Engineer: What surface does this nanobody cover on its target, a DUF4332 domain-containing protein from Cyanobacteriota?

Target: MQNLDRSPQTKILSKNWQIGELPGLNSQEQAQLAQLGISTTLQLLQQCRTTTQKQALATRLRVRVENVNKWVALADLARIPSVGCQYCGVLLHTGIISVAQLAQTPLHRLHQQILRLQVATFQRRDLCPSRSEIQGWINQARSLVSHS

Starting nanobody: QVQLVETGGGLVQPGGSLRLSCTASGFTFSDANFRWVRQAPGKGLEWLSGIEPGDGTTTYADSVKGRFTISRDNAKNTLYLQMNSLQPDDTAVYFCAAIVEVYDPLVGFPVPGDYWGQGTQVTVSS

This is the structural model for those sequences.
């Protein structure tokens, strides 16, 4: 009875990004990750599947494991093609830390939180996504969760 | 649990003054970036003023600069907005907002949050 790949719609795939596109990484951190063979967001996720792997990476980079945990959360959210590196940071600031959590988030609450965030920071440069774009994020998150 | 509660709204005549208060709990008050935002009837949200943690640098929207003053009292966990020379166009619901990192052990890193009060009505009318 197991059919994990069955879908009535077009299956979406995780989006991959150069690691330097991930928000919150400085140039030194990018260079250190590249020296360890991590040049993309999917490579980061591959090397950080477990708590032990995250701690090992943090030790090698001489950073707090909390920094690695944050980068992984951003990289996970960026897998959603319509979110990407453009909106993963916005989602984090609304308290969403994973694709699984986004898949469970009500549209109206998320849209309100994003609008408030943009106003509170009066110099925001990000575009305010429409209600339909945010619904698209949630739908793609649900698709990724169902195929993982 | 983060809470922000605005008080001090009410009815005031044109040219009058009013001081709004925002009491805060559930986070380290001195660490937050605080904002005042208003919403006039039938209009969108309008940022008014902000105060930074640490040195307390303040900023103001052009529409209120010179008339409004943001301040805080860390001992009382209270943010203030002194509003002078009020005009009918200042009629709105006024919100305080705090941008602060909150550690949640289930998450495993401090997460920036954007927290808002429920607002207080200010009506400027003769």

Analyst: A mostly helical one, with target patches around Glu66 to Ala73, Leu92 to Ile97, and Arg116 to Thr121. The nanobody's CDR3 reaches all three, while CDR1 and the framework meet the third. Numbering is sequential along each chain. Every structure and binding effect here is computed, not measured.

Engineer: What does Pro112Ala do in the nanobody's CDR3?

Analyst: It is predicted to impair binding severely. Pro112 rests against target His93, and the mutant has no reliable pose. Proline's ring may be bracing the starting loop.

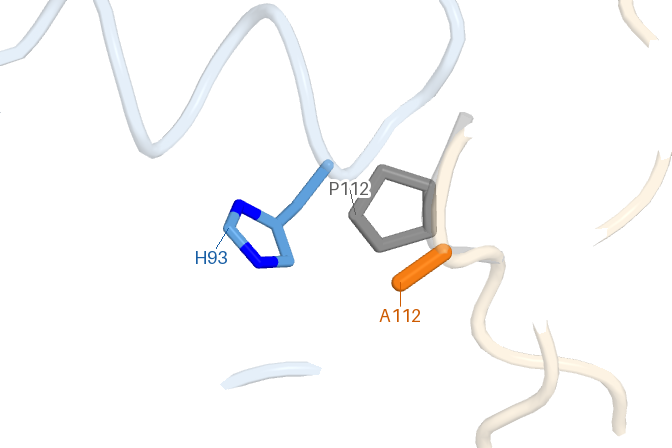
Pro112Ala overlaid on the earlier pose, with the old side chain gray, the new one orange and target His93 blue. Here and below, any dashes link polar atoms that lie close in one sampled model; only those that persist from model to model count as bonds in the text.

Engineer: And Phe109Tyr with Asp114Gln, both in CDR3?

Analyst: The predicted effect is negative. Phe109 lies among target Glu66, Asn69, Lys70, Ala73 and Leu92, while Asp114 hydrogen-bonds to the backbone of target Leu117. The mutant's placement is uncertain, and either the added hydroxyl or the lost charge could be responsible.

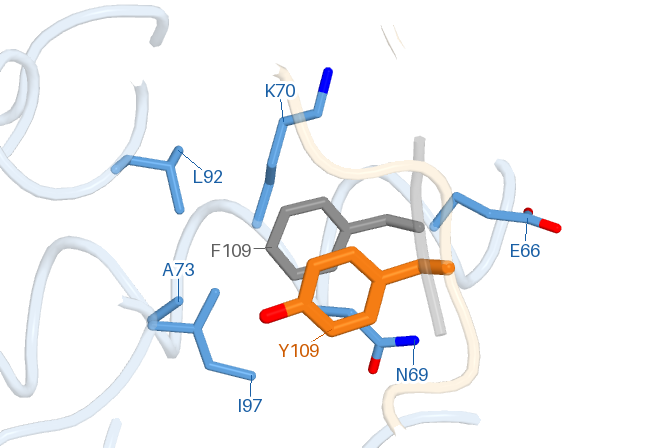
Phe109Tyr among target Glu66, Asn69, Lys70, Ala73 and Leu92.

Engineer: What about Ile99Met with Phe109Arg?

Analyst: The modelled interaction gets much weaker. Ile99, early in CDR3, touches target Ala120 and Thr121. Trading a branched side chain and a ring for flexible chains, one charged, may loosen both patches, though no dependable pose emerges.

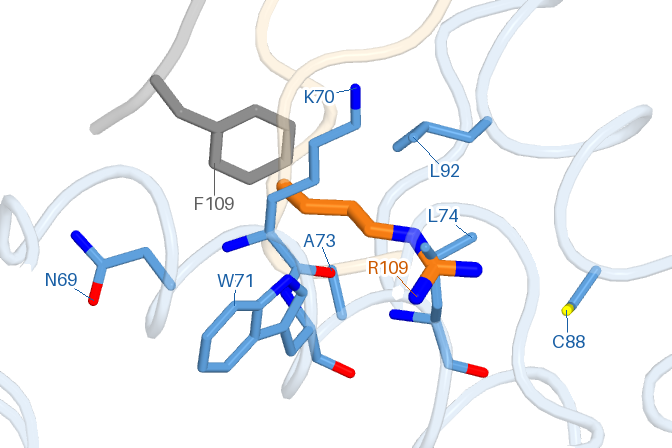
Phe109Arg overlaid on the earlier pose, near target Asn69, Lys70, Ala73 and Leu92.

Engineer: Thr59Lys in CDR2, together with Asp114Leu?

Analyst: This pair is predicted to improve binding and becomes the running best. Leu114 gives up the hydrogen bond but lies against target Arg116 and Leu117, whose hydrocarbon portions plausibly suit it. Neither residue at binder position 59 makes a lasting contact, although the two mutations' effects cannot be separated.

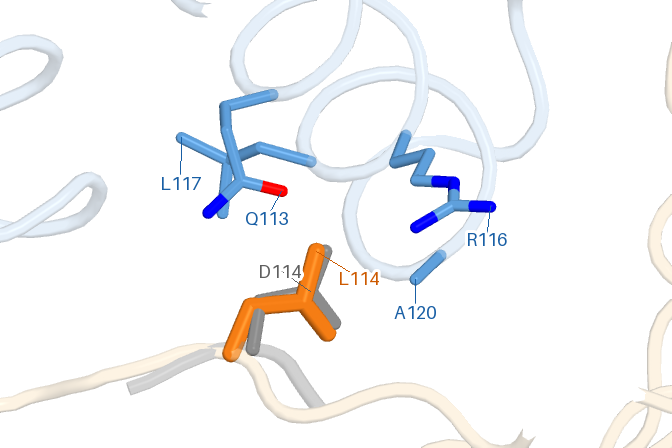
Asp114Leu beside target Gln113, Arg116, Leu117 and Ala120.

Engineer: From there, Phe109Lys with Leu114Ser?

Analyst: That is predicted to be very harmful. The mutant cannot be placed with confidence. It removes both the ring beside target Ala73 and Leu92 and the leucine against target Leu117, probably sacrificing nonpolar packing.

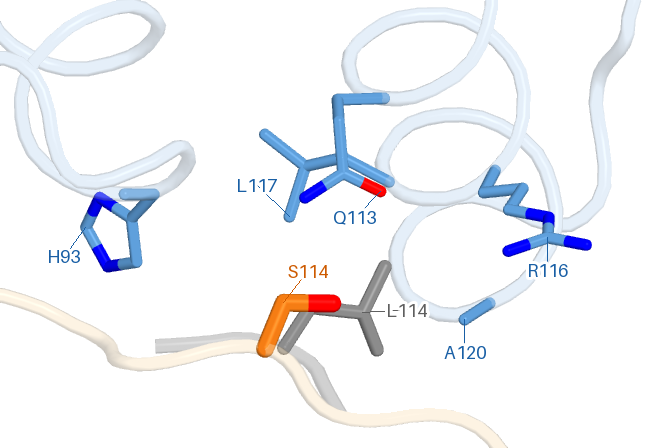
Leu114Ser overlaid on the earlier pose, near target Arg116, Leu117 and Ala120.

Engineer: How do Leu106Glu and Gly113Leu fare in CDR3?

Analyst: The modelled interaction gets much stronger, and both join the running best. Gly113 only grazes target His93, whereas Leu113 settles against it. Binder Pro112 also gains a backbone hydrogen bond to His93, while losing contact with target Leu92. Binder position 106 has no consistent partner before or after. Leucine may fill space and steady the loop, and glutamate may suit the solvent, but neither is assessed alone.

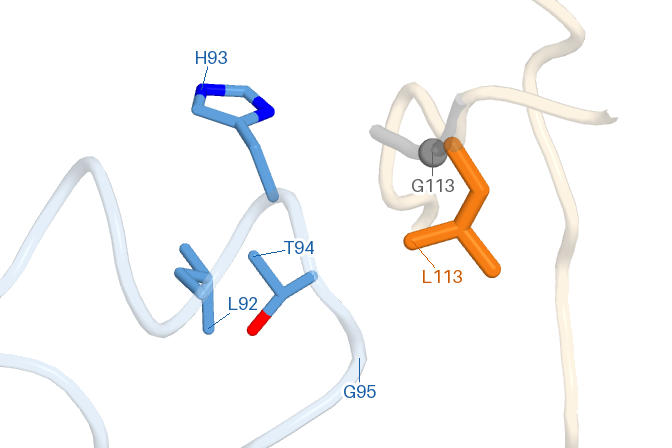
Gly113Leu beside target Leu92, His93, Thr94 and Gly95.

Engineer: What about Leu114Val alone?

Analyst: It is predicted to be tolerated, with essentially no change, so the running best keeps leucine. Leu114 now contacts target Arg116, Leu117 and Ala120; the shorter valine merely brushes Leu117, Ala120 and Thr121. Binder Leu45 also loses contact with target Arg116. The contacts do not explain why this costs nothing apparent.

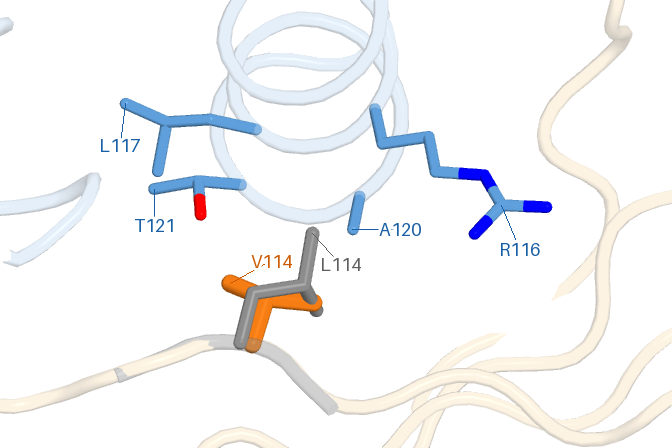
Leu114Val beside target Arg116, Leu117, Ala120 and Thr121.

Engineer: Phe109Arg with Leu113Val?

Analyst: The predicted effect is strongly negative, with no trustworthy pose. Arginine brings positive charge to where the ring meets target Lys70, and valine may fall short of target His93. Either could contribute.

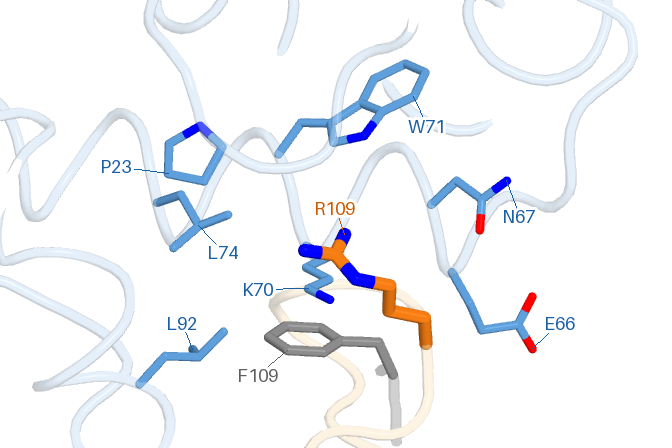
Phe109Arg overlaid on the earlier pose, near target Glu66, Lys70, Leu74 and Leu92.

Engineer: Val107Ile and Gly108Arg, in the same loop?

Analyst: They are predicted to impair binding. Binder residue 107 still touches target Ile97, and residue 108 keeps its backbone hydrogen bond to target Asn69, so the contacts offer no explanation. Extra bulk might strain the loop.

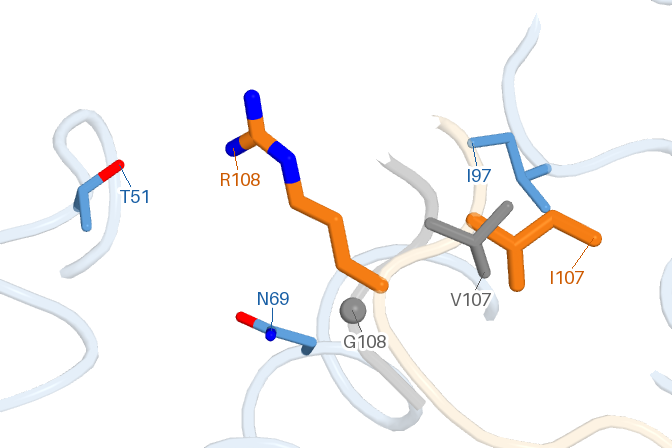
Val107Ile and Gly108Arg with target Thr51, Asn69 and Ile97.

Engineer: Arg35Ile in CDR1, plus Phe109Glu?

Analyst: This mutant is predicted to be highly damaging, and its pose is unresolved. Isoleucine's side chain cannot reproduce Arg35's hydrogen bond to the backbone of target Ala120. Glutamate replaces the ring with a negative charge that target Glu66 may repel.

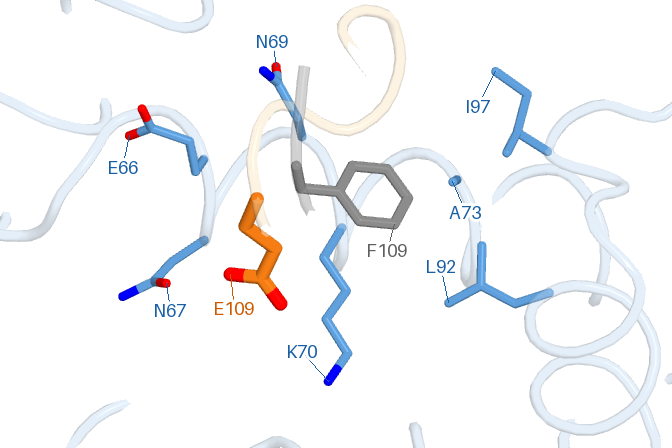
Phe109Glu among target Glu66, Asn69, Lys70, Ala73 and Leu92.

Engineer: What does Pro112Ala do in the current running best?

Analyst: Here it is predicted to be helpful, and it is carried forward. Ala112 keeps the backbone hydrogen bond to target His93 but loses proline's packing there, so contacts alone do not explain the gain. The same mutation is predicted to be very harmful in the starting design. Perhaps, with Leu113 now against His93, the loop benefits from a freer backbone.

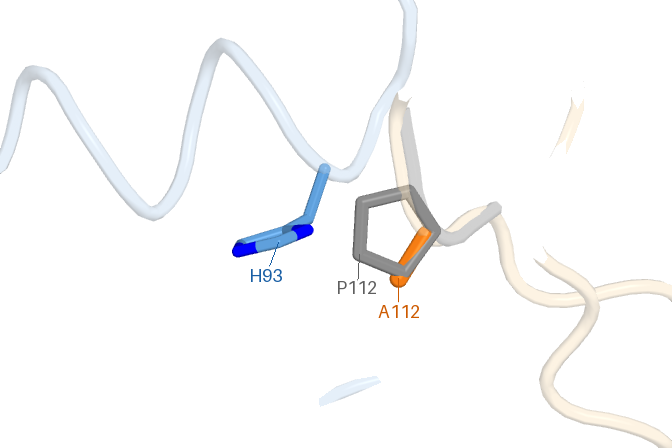
Pro112Ala beside target His93.

Engineer: Val107Asn with Leu114Lys?

Analyst: The modelled interaction gets far weaker, leaving no convincing pose. Asparagine offers a polar amide to target Ile97, and lysine puts positive charge near target Arg116. Both plausibly disrupt nonpolar contacts.

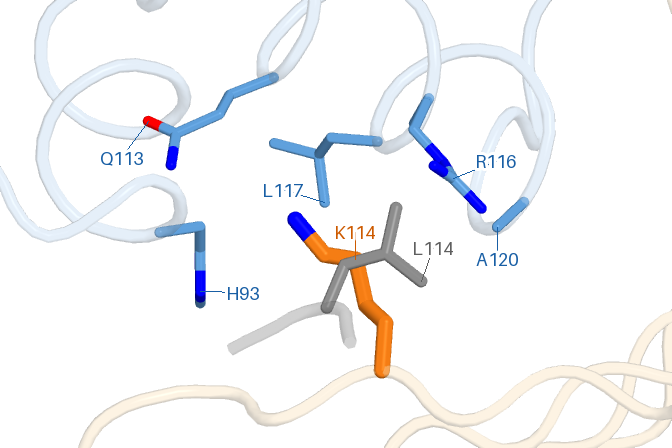
Leu114Lys near target His93, Arg116, Leu117 and Ala120.

Engineer: Gly108Lys with Phe109His?

Analyst: These are predicted to impair binding greatly. The mutant has no settled placement, so the fate of the hydrogen bond to target Asn69 is unclear. Lysine restricts the backbone more than glycine, and histidine's smaller, more polar ring may fill the Phe109 site poorly.

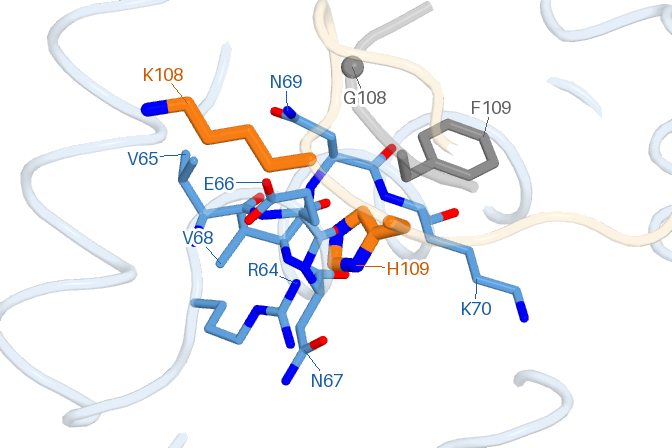
Gly108Lys and Phe109His overlaid on the earlier pose, near target Glu66, Asn69 and Lys70.

Engineer: And Gly108Tyr with Phe109Tyr?

Analyst: The predicted effect is sharply negative. Yet the backbone hydrogen bond to target Asn69 survives, and Tyr109 keeps phenylalanine's partners while adding target Ile97. The contacts do not account for the loss; a buried hydroxyl or a strained backbone might.

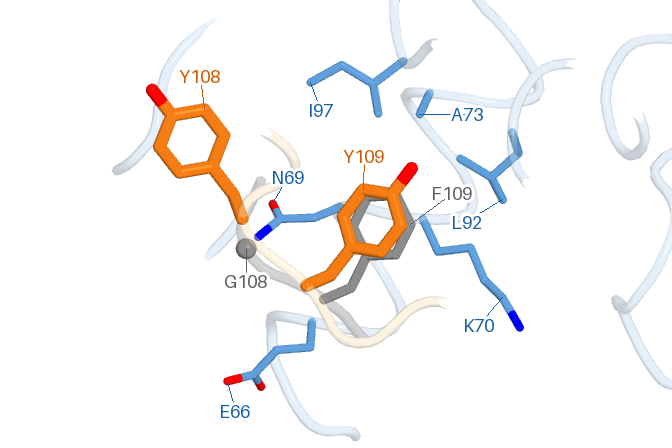
Gly108Tyr and Phe109Tyr among target Glu66, Asn69, Lys70, Leu92 and Ile97.

Engineer: Gly108Asn with Ala112Val?

Analyst: That is predicted to be harmful. The backbone hydrogen bonds to target Asn69 and His93 persist, and Val112 adds packing against His93. The cost may instead lie in loop shape, through losing glycine or adding a branched side chain.

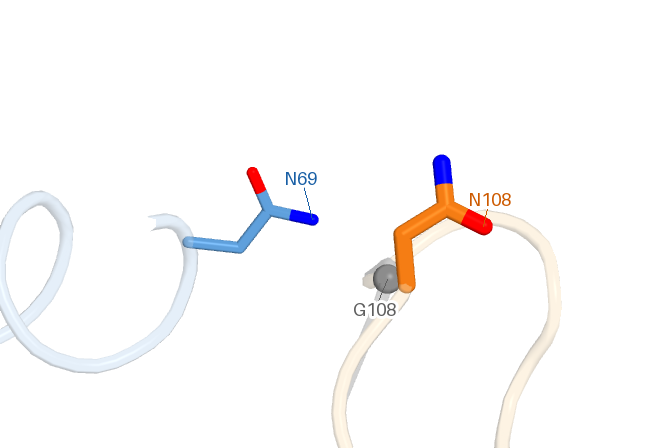
Gly108Asn beside target Asn69.

Engineer: What about Phe109Arg with Val111Ile, both in CDR3?

Analyst: The pair is predicted to be severely damaging, so the running best stands. Binder Val111 only skims target Leu92 and His93, and the mutant's pose is too uncertain to show what isoleucine does there. Arginine probably gives up the ring's packing against target Ala73 and Leu92, which fits the predicted losses in every mutant lacking Phe109, though isoleucine may contribute too.

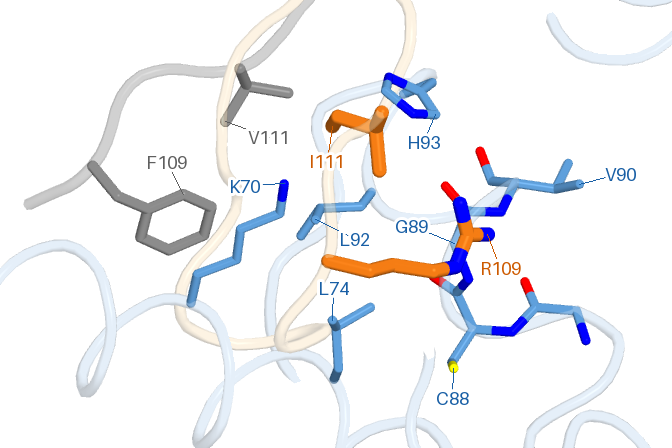
Phe109Arg and Val111Ile overlaid on the earlier pose, near target Lys70, Leu74, Leu92 and His93.

Engineer: Which design comes out best overall?

Analyst: The one carrying Thr59Lys, Leu106Glu, Pro112Ala, Gly113Leu and Asp114Leu. Its predicted binding is far better than the starting design's, and its interface is modelled with confidence.

Final nanobody: QVQLVETGGGLVQPGGSLRLSCTASGFTFSDANFRWVRQAPGKGLEWLSGIEPGDGTTKYADSVKGRFTISRDNAKNTLYLQMNSLQPDDTAVYFCAAIVEVYDPEVGFPVALLYWGQGTQVTVSS

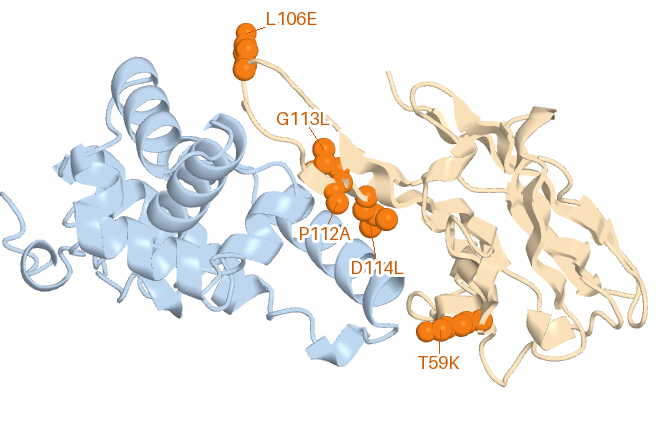
The final complex, with the target pale blue, the binder pale orange and side chains that differ from the start as orange spheres.

Engineer: So what does this target want from a binder?

Analyst: The predictions favor a CDR3 combining nonpolar packing with backbone hydrogen bonds. Binder Phe109 sits between target Glu66, Asn69, Lys70, Ala73 and Leu92, with Val107 against target Ile97 and Gly108 bonded to target Asn69. Binder Ala112 and Leu113 engage target His93, though alanine is favored only alongside the other retained mutations. Leucine at binder position 114 covers target Arg116, Leu117 and Ala120, and valine is tolerated there.

Outside that loop, binder Arg35 bonds to the backbone of target Ala120, while the hydrophobic framework residues Val37, Leu45, Trp47 and Trp116 cover the target between Leu115 and Arg125.

The predictions argue against replacing binder Phe109 or Gly108, or putting polar side chains at 107 or 114. Those warnings all come from paired mutations, so each position's share remains uncertain.